# A nanobody against a loop-rich face of a Legionella isomerase

The surface in question, on the 5-carboxymethyl-2-hydroxymuconate Delta-isomerase of Legionella, consisted mostly of loops, bordered by a short piece of helix and the start of a strand. It presented a mixture of aromatic, aliphatic and polar side chains.

Target sequence: MPLIILEYSNNIYPTPDIKAFFAKIHQLLEKELPTQLSSCKSRCVVHDSFYIGDGSIKNAFTHLAIKIMPGRTVEKKQQVLKEVMDIMNEFFQRYEGSMNLQKSVELMDLDVHYLKDFKSA

Starting nanobody: QVQLVESGGGLVQAGGSLRLSCAASGSTSSIQIMGWYRQAPGKERELVAAIITEIGRTYYADSVKGRFTISRDNAKNTVYLQMNSLKPEDTAVYYCAATLFGLKDDYWGQGTQVTVSS

Co-folded model of the target and the binder:
Amino acid sequence: MPLIILEYSNNIYPTPDIKAFFAKIHQLLEKELPTQLSSCKSRCVVHDSFYIGDGSIKNAFTHLAIKIMPGRTVEKKQQVLKEVMDIMNEFFQRYEGSMNLQKSVELMDLDVHYLKDFKSA
Amino acid sequence: QVQLVESGGGLVQAGGSLRLSCAASGSTSSIQIMGWYRQAPGKERELVAAIITEIGRTYYADSVKGRFTISRDNAKNTVYLQMNSLKPEDTAVYYCAATLFGLKDDYWGQGTQVTVSS
Repeated sequence: MPLIILEYSNNIYPTPDIKAFFAKIHQLLEKELPTQLSSCKSRCVVHDSFYIGDGSIKNAFTHLAIKIMPGRTVEKKQQVLKEVMDIMNEFFQRYEGSMNLQKSVELMDLDVHYLKDFKSA
Repeated sequence: QVQLVESGGGLVQAGGSLRLSCAASGSTSSIQIMGWYRQAPGKERELVAAIITEIGRTYYADSVKGRFTISRDNAKNTVYLQMNSLKPEDTAVYYCAATLFGLKDDYWGQGTQVTVSS
């Protein structure tokens, strides 16, 4: 069950098309993990308070964290991570012309102490 | 293209105040950040204060915090720098700058001299 968290600094402006970004991430995960599209849940946090490197107003970040059910190989995770970064570049590269933008992606297994609501009927 | 015109510089006694203005014209809808930089003789140009125009978030160099205030008049595409409690070390040429979305190089005004006497 992919849990997807995008975080970025509020000096990234104009606002990116977050729903289009998440839609592409979900389609990628559905195809490549694979997973059910209905299992992908994304949220975004835009940070009002941040400090990056020397504190310049042009310094910005975006970070995508993806948590998935365990069991995929290292090779599969590396493949997915590369493809996710390609989507990050597609949506966030446009800000790099005027900003010192740092982009990062991490893909993690969900903790063994993970529970979702289960309905048998 | 964006053109930036500064005004308000001059000679002032230490402890005094000045207000700088920067009027932007041309293709102003793409302006992301407007700010004030200063350069004293023999020194590198340094950021003094900046504002992200659409959301109003401000930034100040440590050396001017509490003394300088940046503000913006959206209707006139004008940014102001209110400089209070001026010190001789504030003496510099002050430049207005604008960062446009997607463009690495900033647009710059011609600069206005601020001189603070003892």

Residues are numbered sequentially along each chain, not by an antibody scheme. All structures and binding effects here were computed, and experiments might tell a different story. In each round, a script made substitutions in the incumbent, the best design up to that point.

## The binder's three CDR loops

Round 1, I33L/I52V/Y59F/L100P, was predicted to diminish binding relative to the starting design. It reshaped aliphatic side chains in CDR1 and CDR2, removed a tyrosine hydroxyl and put a proline into CDR3. Neither the starting design nor the variant could be placed reliably on the target, so contacts offered no explanation.

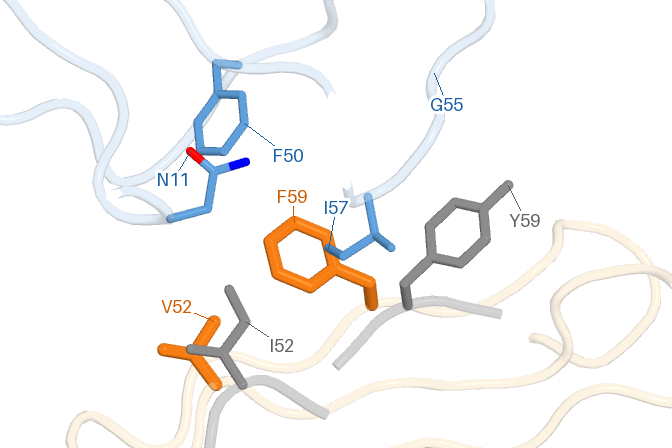
Y59F and I52V beside target Asn11, Phe50, Gly55 and Ile57, with old side chains in gray, new ones in orange and target residues in blue. These views use one predicted model apiece and draw its polar contacts as dashes; the text follows the consensus of the predictions, so the two can differ.

In round 2, R57A/T99Y/G102P was also expected to diminish binding. CDR2 lost a positive charge, while CDR3 gained a ring and exchanged a flexible glycine for proline. The placement remained too uncertain to say which mattered.

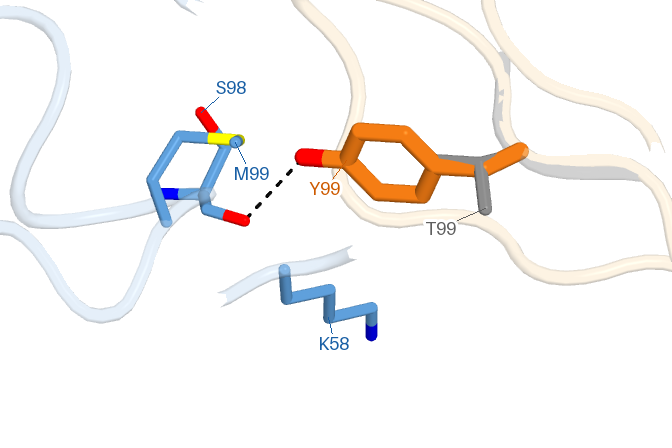
T99Y near target Lys58, Ser98 and Met99, with the old binder superposed on the new pose.

Round 3 brought I33P/R57F/Y59D/L103D, which diminished predicted binding. These substitutions made the loops more acidic and constrained the CDR1 backbone, but again yielded no interpretable interface.

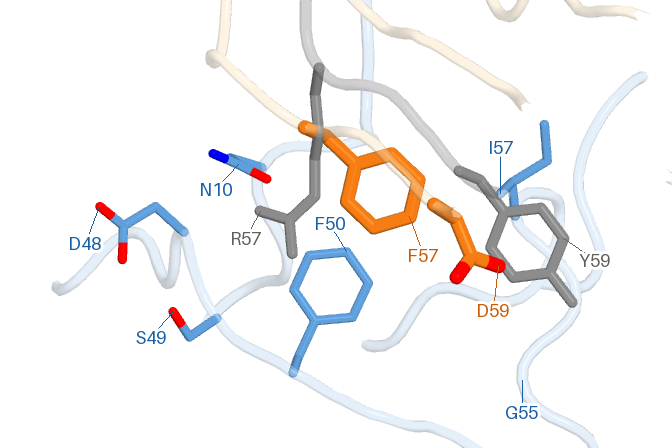
R57F and Y59D with target Asn10, Asp48, Phe50 and Ile57.

With I52M/Y59N/T99E/D106E in round 4, modelled binding diminished once more. The binder gave up an aromatic ring in CDR2 and gained a negative charge in CDR3 without settling on a site. The starting design remained the incumbent.

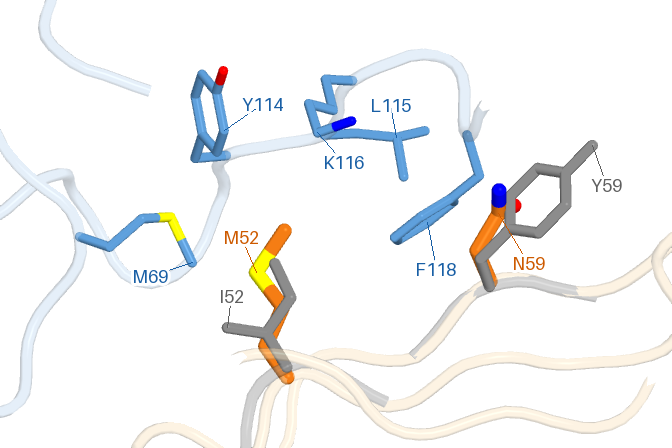
I52M and Y59N near target Met69, Tyr114 and Phe118, with the old binder overlaid on the new pose.

## CDR3, CDR1 and the surface around target Ser98

Round 5, L103D/D105T, was predicted to boost binding greatly, and both substitutions were carried forward. The nanobody now had a well-defined position. Its Asp103 formed a main-chain hydrogen bond with the backbone of target Gly97, and its Thr105 grazed target Lys58.

A backbone bond does not require aspartate, so the contacts explained the gain only partly. Perhaps removing a leucine and moving the negative charge along CDR3 favored a loop shape that could lie against the target. Neither substitution could be credited alone, and L103D had already appeared in the unsuccessful combination of round 3.

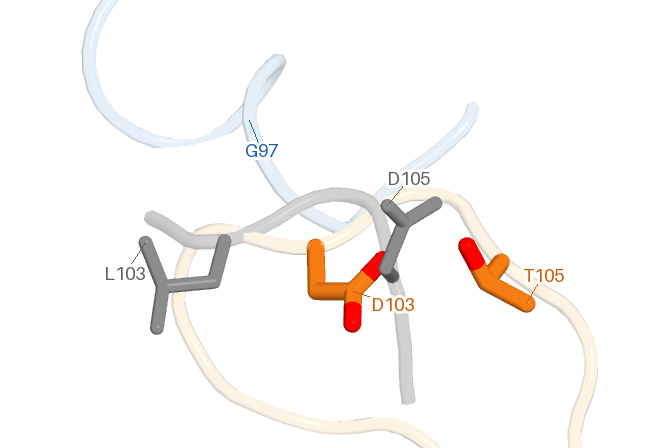
L103D and D105T shown with target Gly97.

Q32F/F101W/G102N boosted predicted binding in round 6 and became the incumbent. Binder Gln32 had hydrogen-bonded to target Ser98, whereas Phe32 rested against target Tyr13, Ser98 and Met99. Binder Phe101 had only brushed Ser98, but the larger Trp101 lay against target Tyr13 and Pro14. Binder Asn102 replaced the glycine's glancing contacts with a backbone hydrogen bond to Ser98.

Elsewhere, binder Lys104 gained packing against target Met99, and binder Arg57 lost its packing against target Asn10. A plausible reading was that the new rings buried the nonpolar surface around Tyr13 while CDR3 supplied a polar partner for Ser98, though their shares could not be separated.

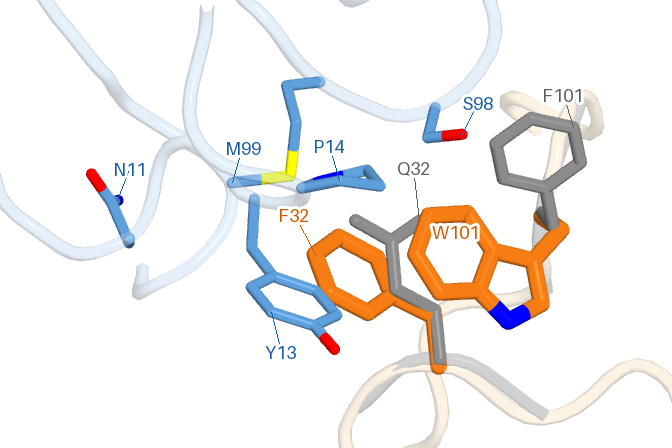
Q32F and F101W among target Asn11, Tyr13, Pro14, Ser98 and Met99.

## Around target Asn10, Tyr13 and Gly97

In round 7, E54Y/I55P/R57Y was predicted to diminish binding sharply. In the incumbent, Glu54 and Ile55 leaned on target Tyr13, and Arg57 hydrogen-bonded to the backbone of target Asn10. The variant had no dependable placement. Proline may have distorted the CDR2 turn, or the tyrosines may have fitted poorly where flexible side chains had served.

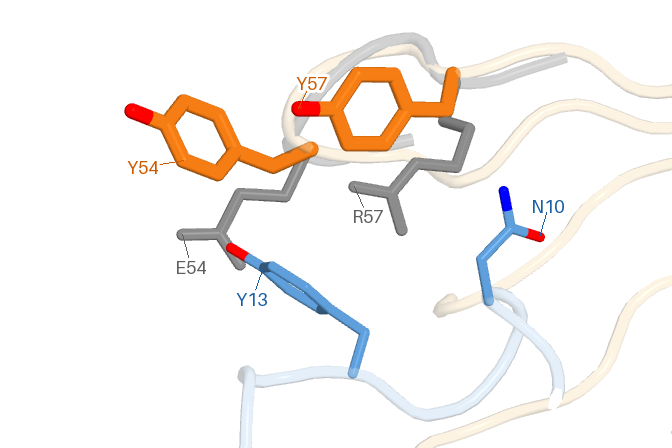
E54Y and R57Y near target Asn10 and Tyr13, with the variant superposed on the earlier design's pose.

Round 8 tried I55V/N102R/D103N, and computed binding diminished greatly. The substitutions shortened a side chain touching target Tyr13 and changed the charge at the CDR3 positions bonded to target Ser98 and Gly97. The binder's position became uncertain. Although those bonds involved backbone, the side chains may have helped maintain the loop shape needed to form them.

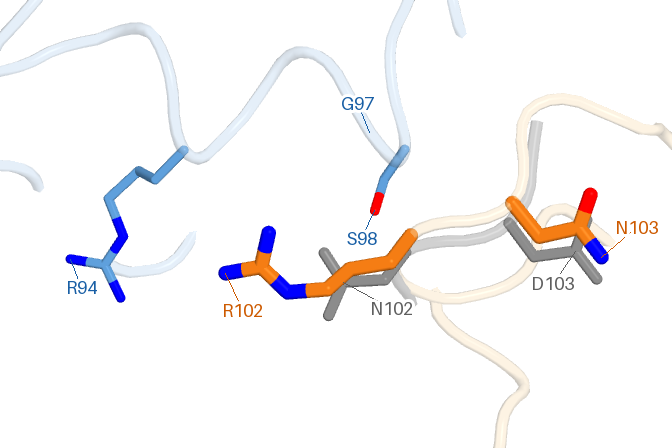
N102R and D103N beside target Arg94, Gly97 and Ser98.

F32Y/I55V/R57S/L100Y, in round 9, was expected to diminish binding severely, and left no trustworthy complex. It added a hydroxyl to the binder ring lying against target Tyr13 and Met99, and shortened the CDR2 residues reaching target Tyr13 and Asn10. It also put a bulky ring where binder Leu100 had just skimmed target Ser98. Any of these could have contributed.

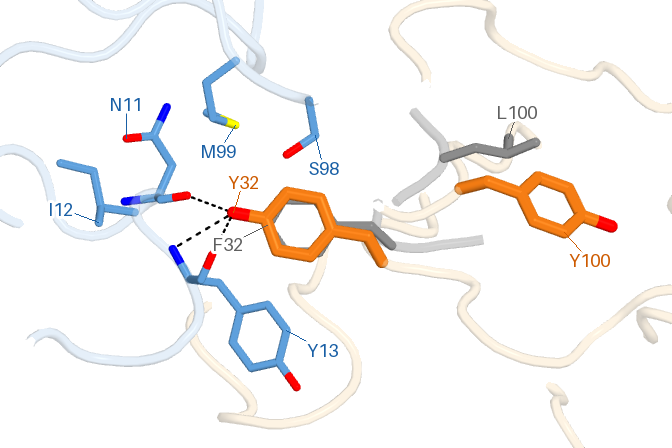
F32Y and L100Y with target Asn11, Tyr13, Ser98 and Met99.

For round 10, E54R/I55N/N102G/K104R greatly diminished predicted binding. The incumbent's Lys104 had made a backbone hydrogen bond to target Lys58 and lain along target Gly97, Ser98 and Met99, where arginine's broader tip might fit less well. The other substitutions altered the side chains against target Tyr13 and restored a flexible glycine opposite Ser98. The variant could not be positioned well enough to distinguish these effects.

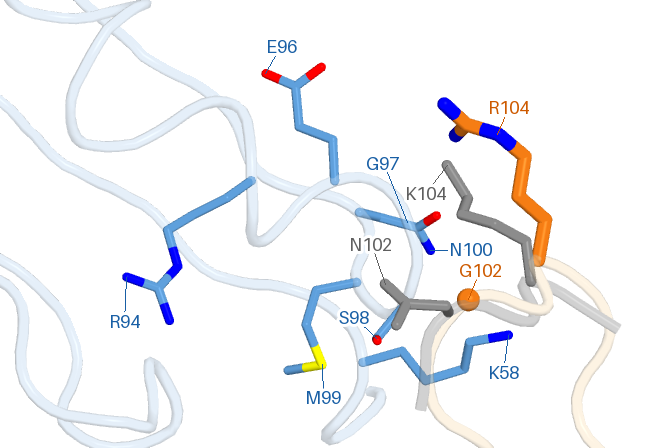
K104R and N102G near target Lys58, Gly97, Ser98 and Met99, with the variant overlaid on the earlier design's pose.

Round 11, I33L/I52L/Y59M/T99K, was predicted to diminish binding steeply, again without a clear placement. Binder Tyr59 had hydrogen-bonded to target Asn10 and nestled among Asn10, Asn11, Phe50 and Ile57, and methionine offered neither its ring nor its hydroxyl. Binder Thr99 had touched target Lys58, so a lysine there may have been repelled. The leucines also changed the branching of side chains that had met target Ile57, Met99 and Tyr13.

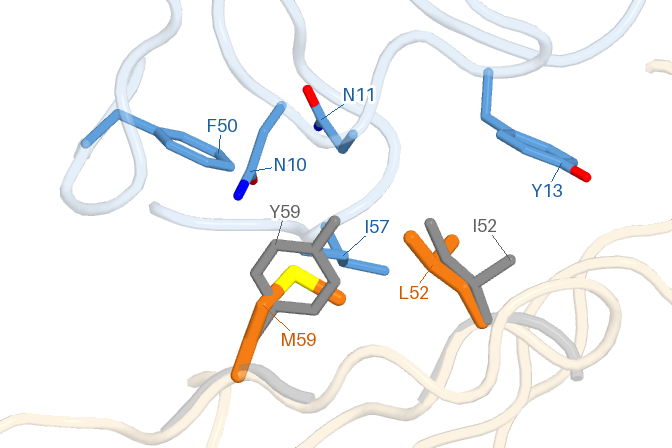
Y59M and I52L among target Asn10, Tyr13, Phe50 and Ile57, with the variant set on the earlier design's pose.

## The flanks of CDR1 and the base of CDR3

In round 12, T28V/M34T diminished modelled binding. Neither binder position made steady contact with the target before or after, although binder Lys104 lost its packing against target Met99. Met34 usually points into a nanobody's core, so a small polar replacement may have disturbed the support beneath CDR1.

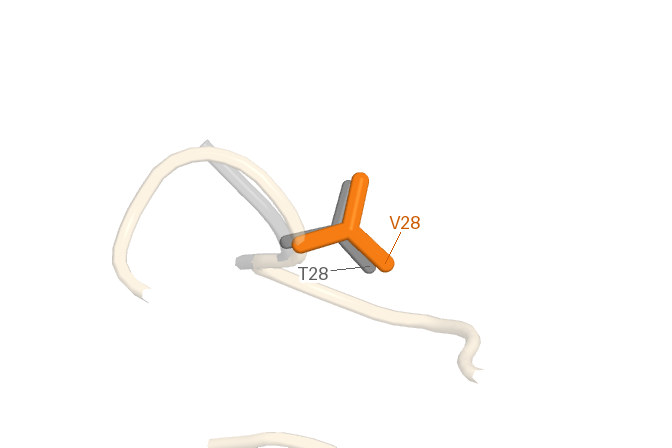
T28V, with no target residue close enough to be drawn.

T28V/T53L/T99V/L100M was predicted to boost binding in round 13, and the whole set passed into the incumbent. Binder Val99 kept the threonine's packing against target Lys58 and Ser98, suggesting that the hydroxyl was dispensable. Binder Met100 made a backbone hydrogen bond to Ser98, which leucine had scarcely reached.

Binder positions 28 and 53 still had no stable target contact, and binder Ile33 and Lys104 lost their packing against target Met99. Better seating of CDR3 could have explained the gain, but indirect effects from the other loops remained possible.

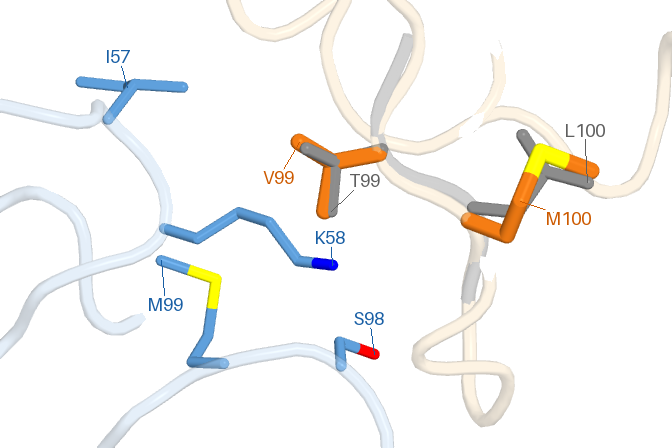
T99V and L100M beside target Ile57, Lys58, Ser98 and Met99.

Round 14 paired F32Y/M100N, and predicted binding diminished drastically. The incumbent's Phe32 had rested on target Tyr13 and Met99, and its Met100 had bonded to target Ser98. With both side chains more polar, the binder lost its defined position. The cost of burying polar groups was one possible cause.

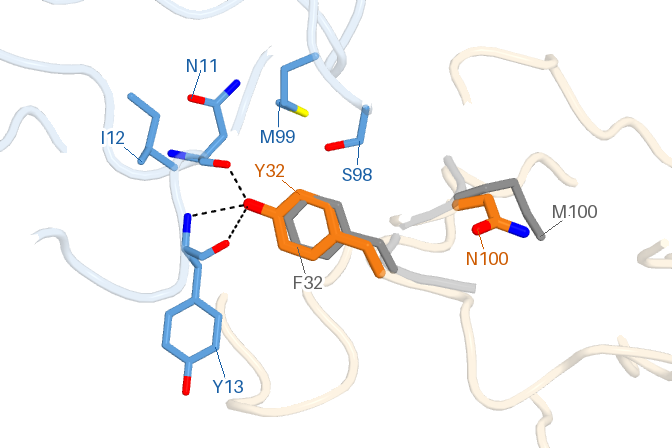
F32Y and M100N with target Asn11, Tyr13, Ser98 and Met99.

## The patches at target Ile57 and Met99

In round 15, A50W/Y59V was expected to diminish binding greatly. Binder Ala50 had touched target Ile57, and Trp50 spread further, onto target Asn10, Asn11 and Phe50, taking over the surface that binder Tyr59 had covered. Val59 only grazed target Asn10 and Asp48, and the tyrosine's hydrogen bonds disappeared.

Binder Tyr37 also lost its bond to target Ser56, binder Lys104 its backbone bond to target Gly97, and binder Val99 its packing against target Ser98. Covering the same patch with another ring apparently did not replace the polar contacts, and the tryptophan may have wedged the surfaces apart.

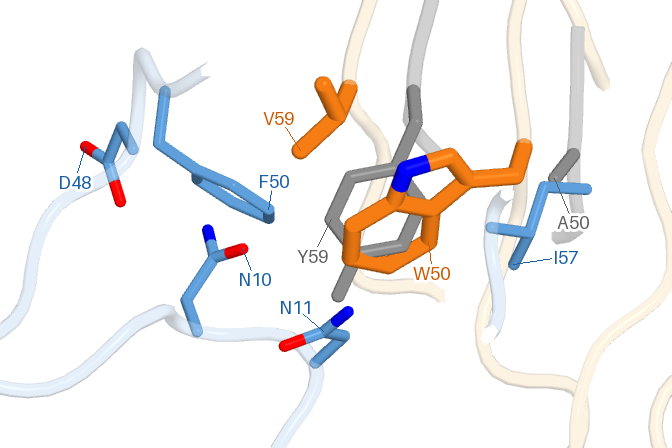
Y59V and A50W among target Asn10, Asn11, Asp48, Phe50 and Ile57.

Round 16, F32Y/R57H/D106E, strongly diminished computed binding. Binder Tyr32 left target Tyr13, hydrogen-bonding to the backbone of target Asn11 and lying against target Tyr95 and Met99. Binder His57 lost the arginine's bond to the target Asn10 backbone. Binder Glu106, despite keeping the charge, lost the aspartate's salt bridge to target Lys58.

The interface shifted more widely too. Binder Glu54 traded packing against Tyr13 for a salt bridge with target Arg94, while binder Tyr37 and Tyr59 lost their bonds to target Ser56 and the Asn10 backbone, respectively. Every variant containing F32Y fared much worse, suggesting an unwelcome hydroxyl, although it was never tested alone.

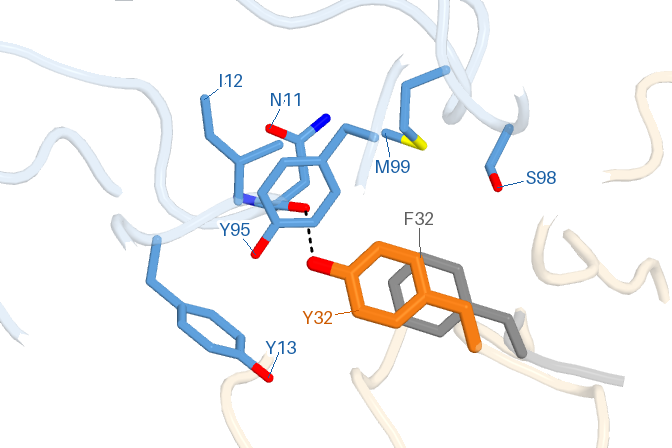
F32Y beside target Asn11, Tyr13, Tyr95 and Met99.

## The interface as a whole

The best design came from round 13 and carried T28V/Q32F/T53L/T99V/L100M/F101W/G102N/L103D/D105T. Together, these substitutions were predicted to boost binding greatly over the start, with a confidently modelled interface.

Final nanobody: QVQLVESGGGLVQAGGSLRLSCAASGSVSSIFIMGWYRQAPGKERELVAAIILEIGRTYYADSVKGRFTISRDNAKNTVYLQMNSLKPEDTAVYYCAAVMWNDKTDYWGQGTQVTVSS

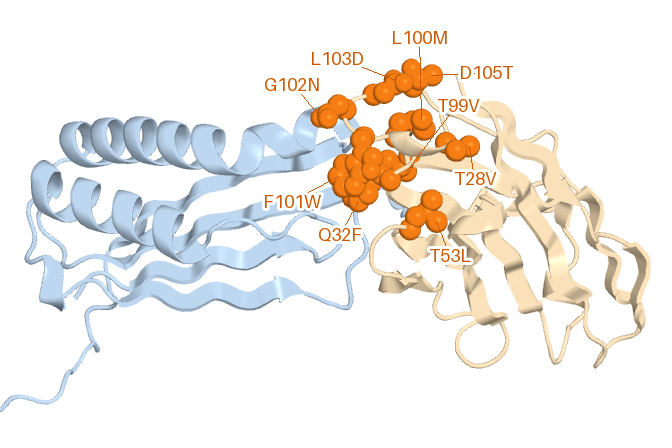
The final complex, with the target in pale blue, the binder in pale orange and side chains that differ from the start as orange spheres.

The predictions favored enclosing target Tyr13 with aromatic binder residues, Phe32 and Trp101, supported by Ile52, Glu54 and Ile55. Around target Ile57, they favored the binder's aliphatic Ile33 and Leu47, a small Ala50 and a hydrogen-bonding Tyr37. At target Asn10, the preferred binder partners were Tyr59, offering both ring and hydroxyl, and the long donor Arg57.

In CDR3, they favored a loop whose residues 100 to 104 could make backbone hydrogen bonds along target Gly97 and Ser98, with binder Lys104 also reaching target Met99 and Asn100. Target Lys58 was best met by a compact, uncharged Val99 and a short, acidic Asp106. With the caution that all were tested in combinations, the binder changes to avoid were tyrosine at 32, bulk at 50, positive charge at 99 or 102, and replacement of Ile55, Arg57 or Tyr59.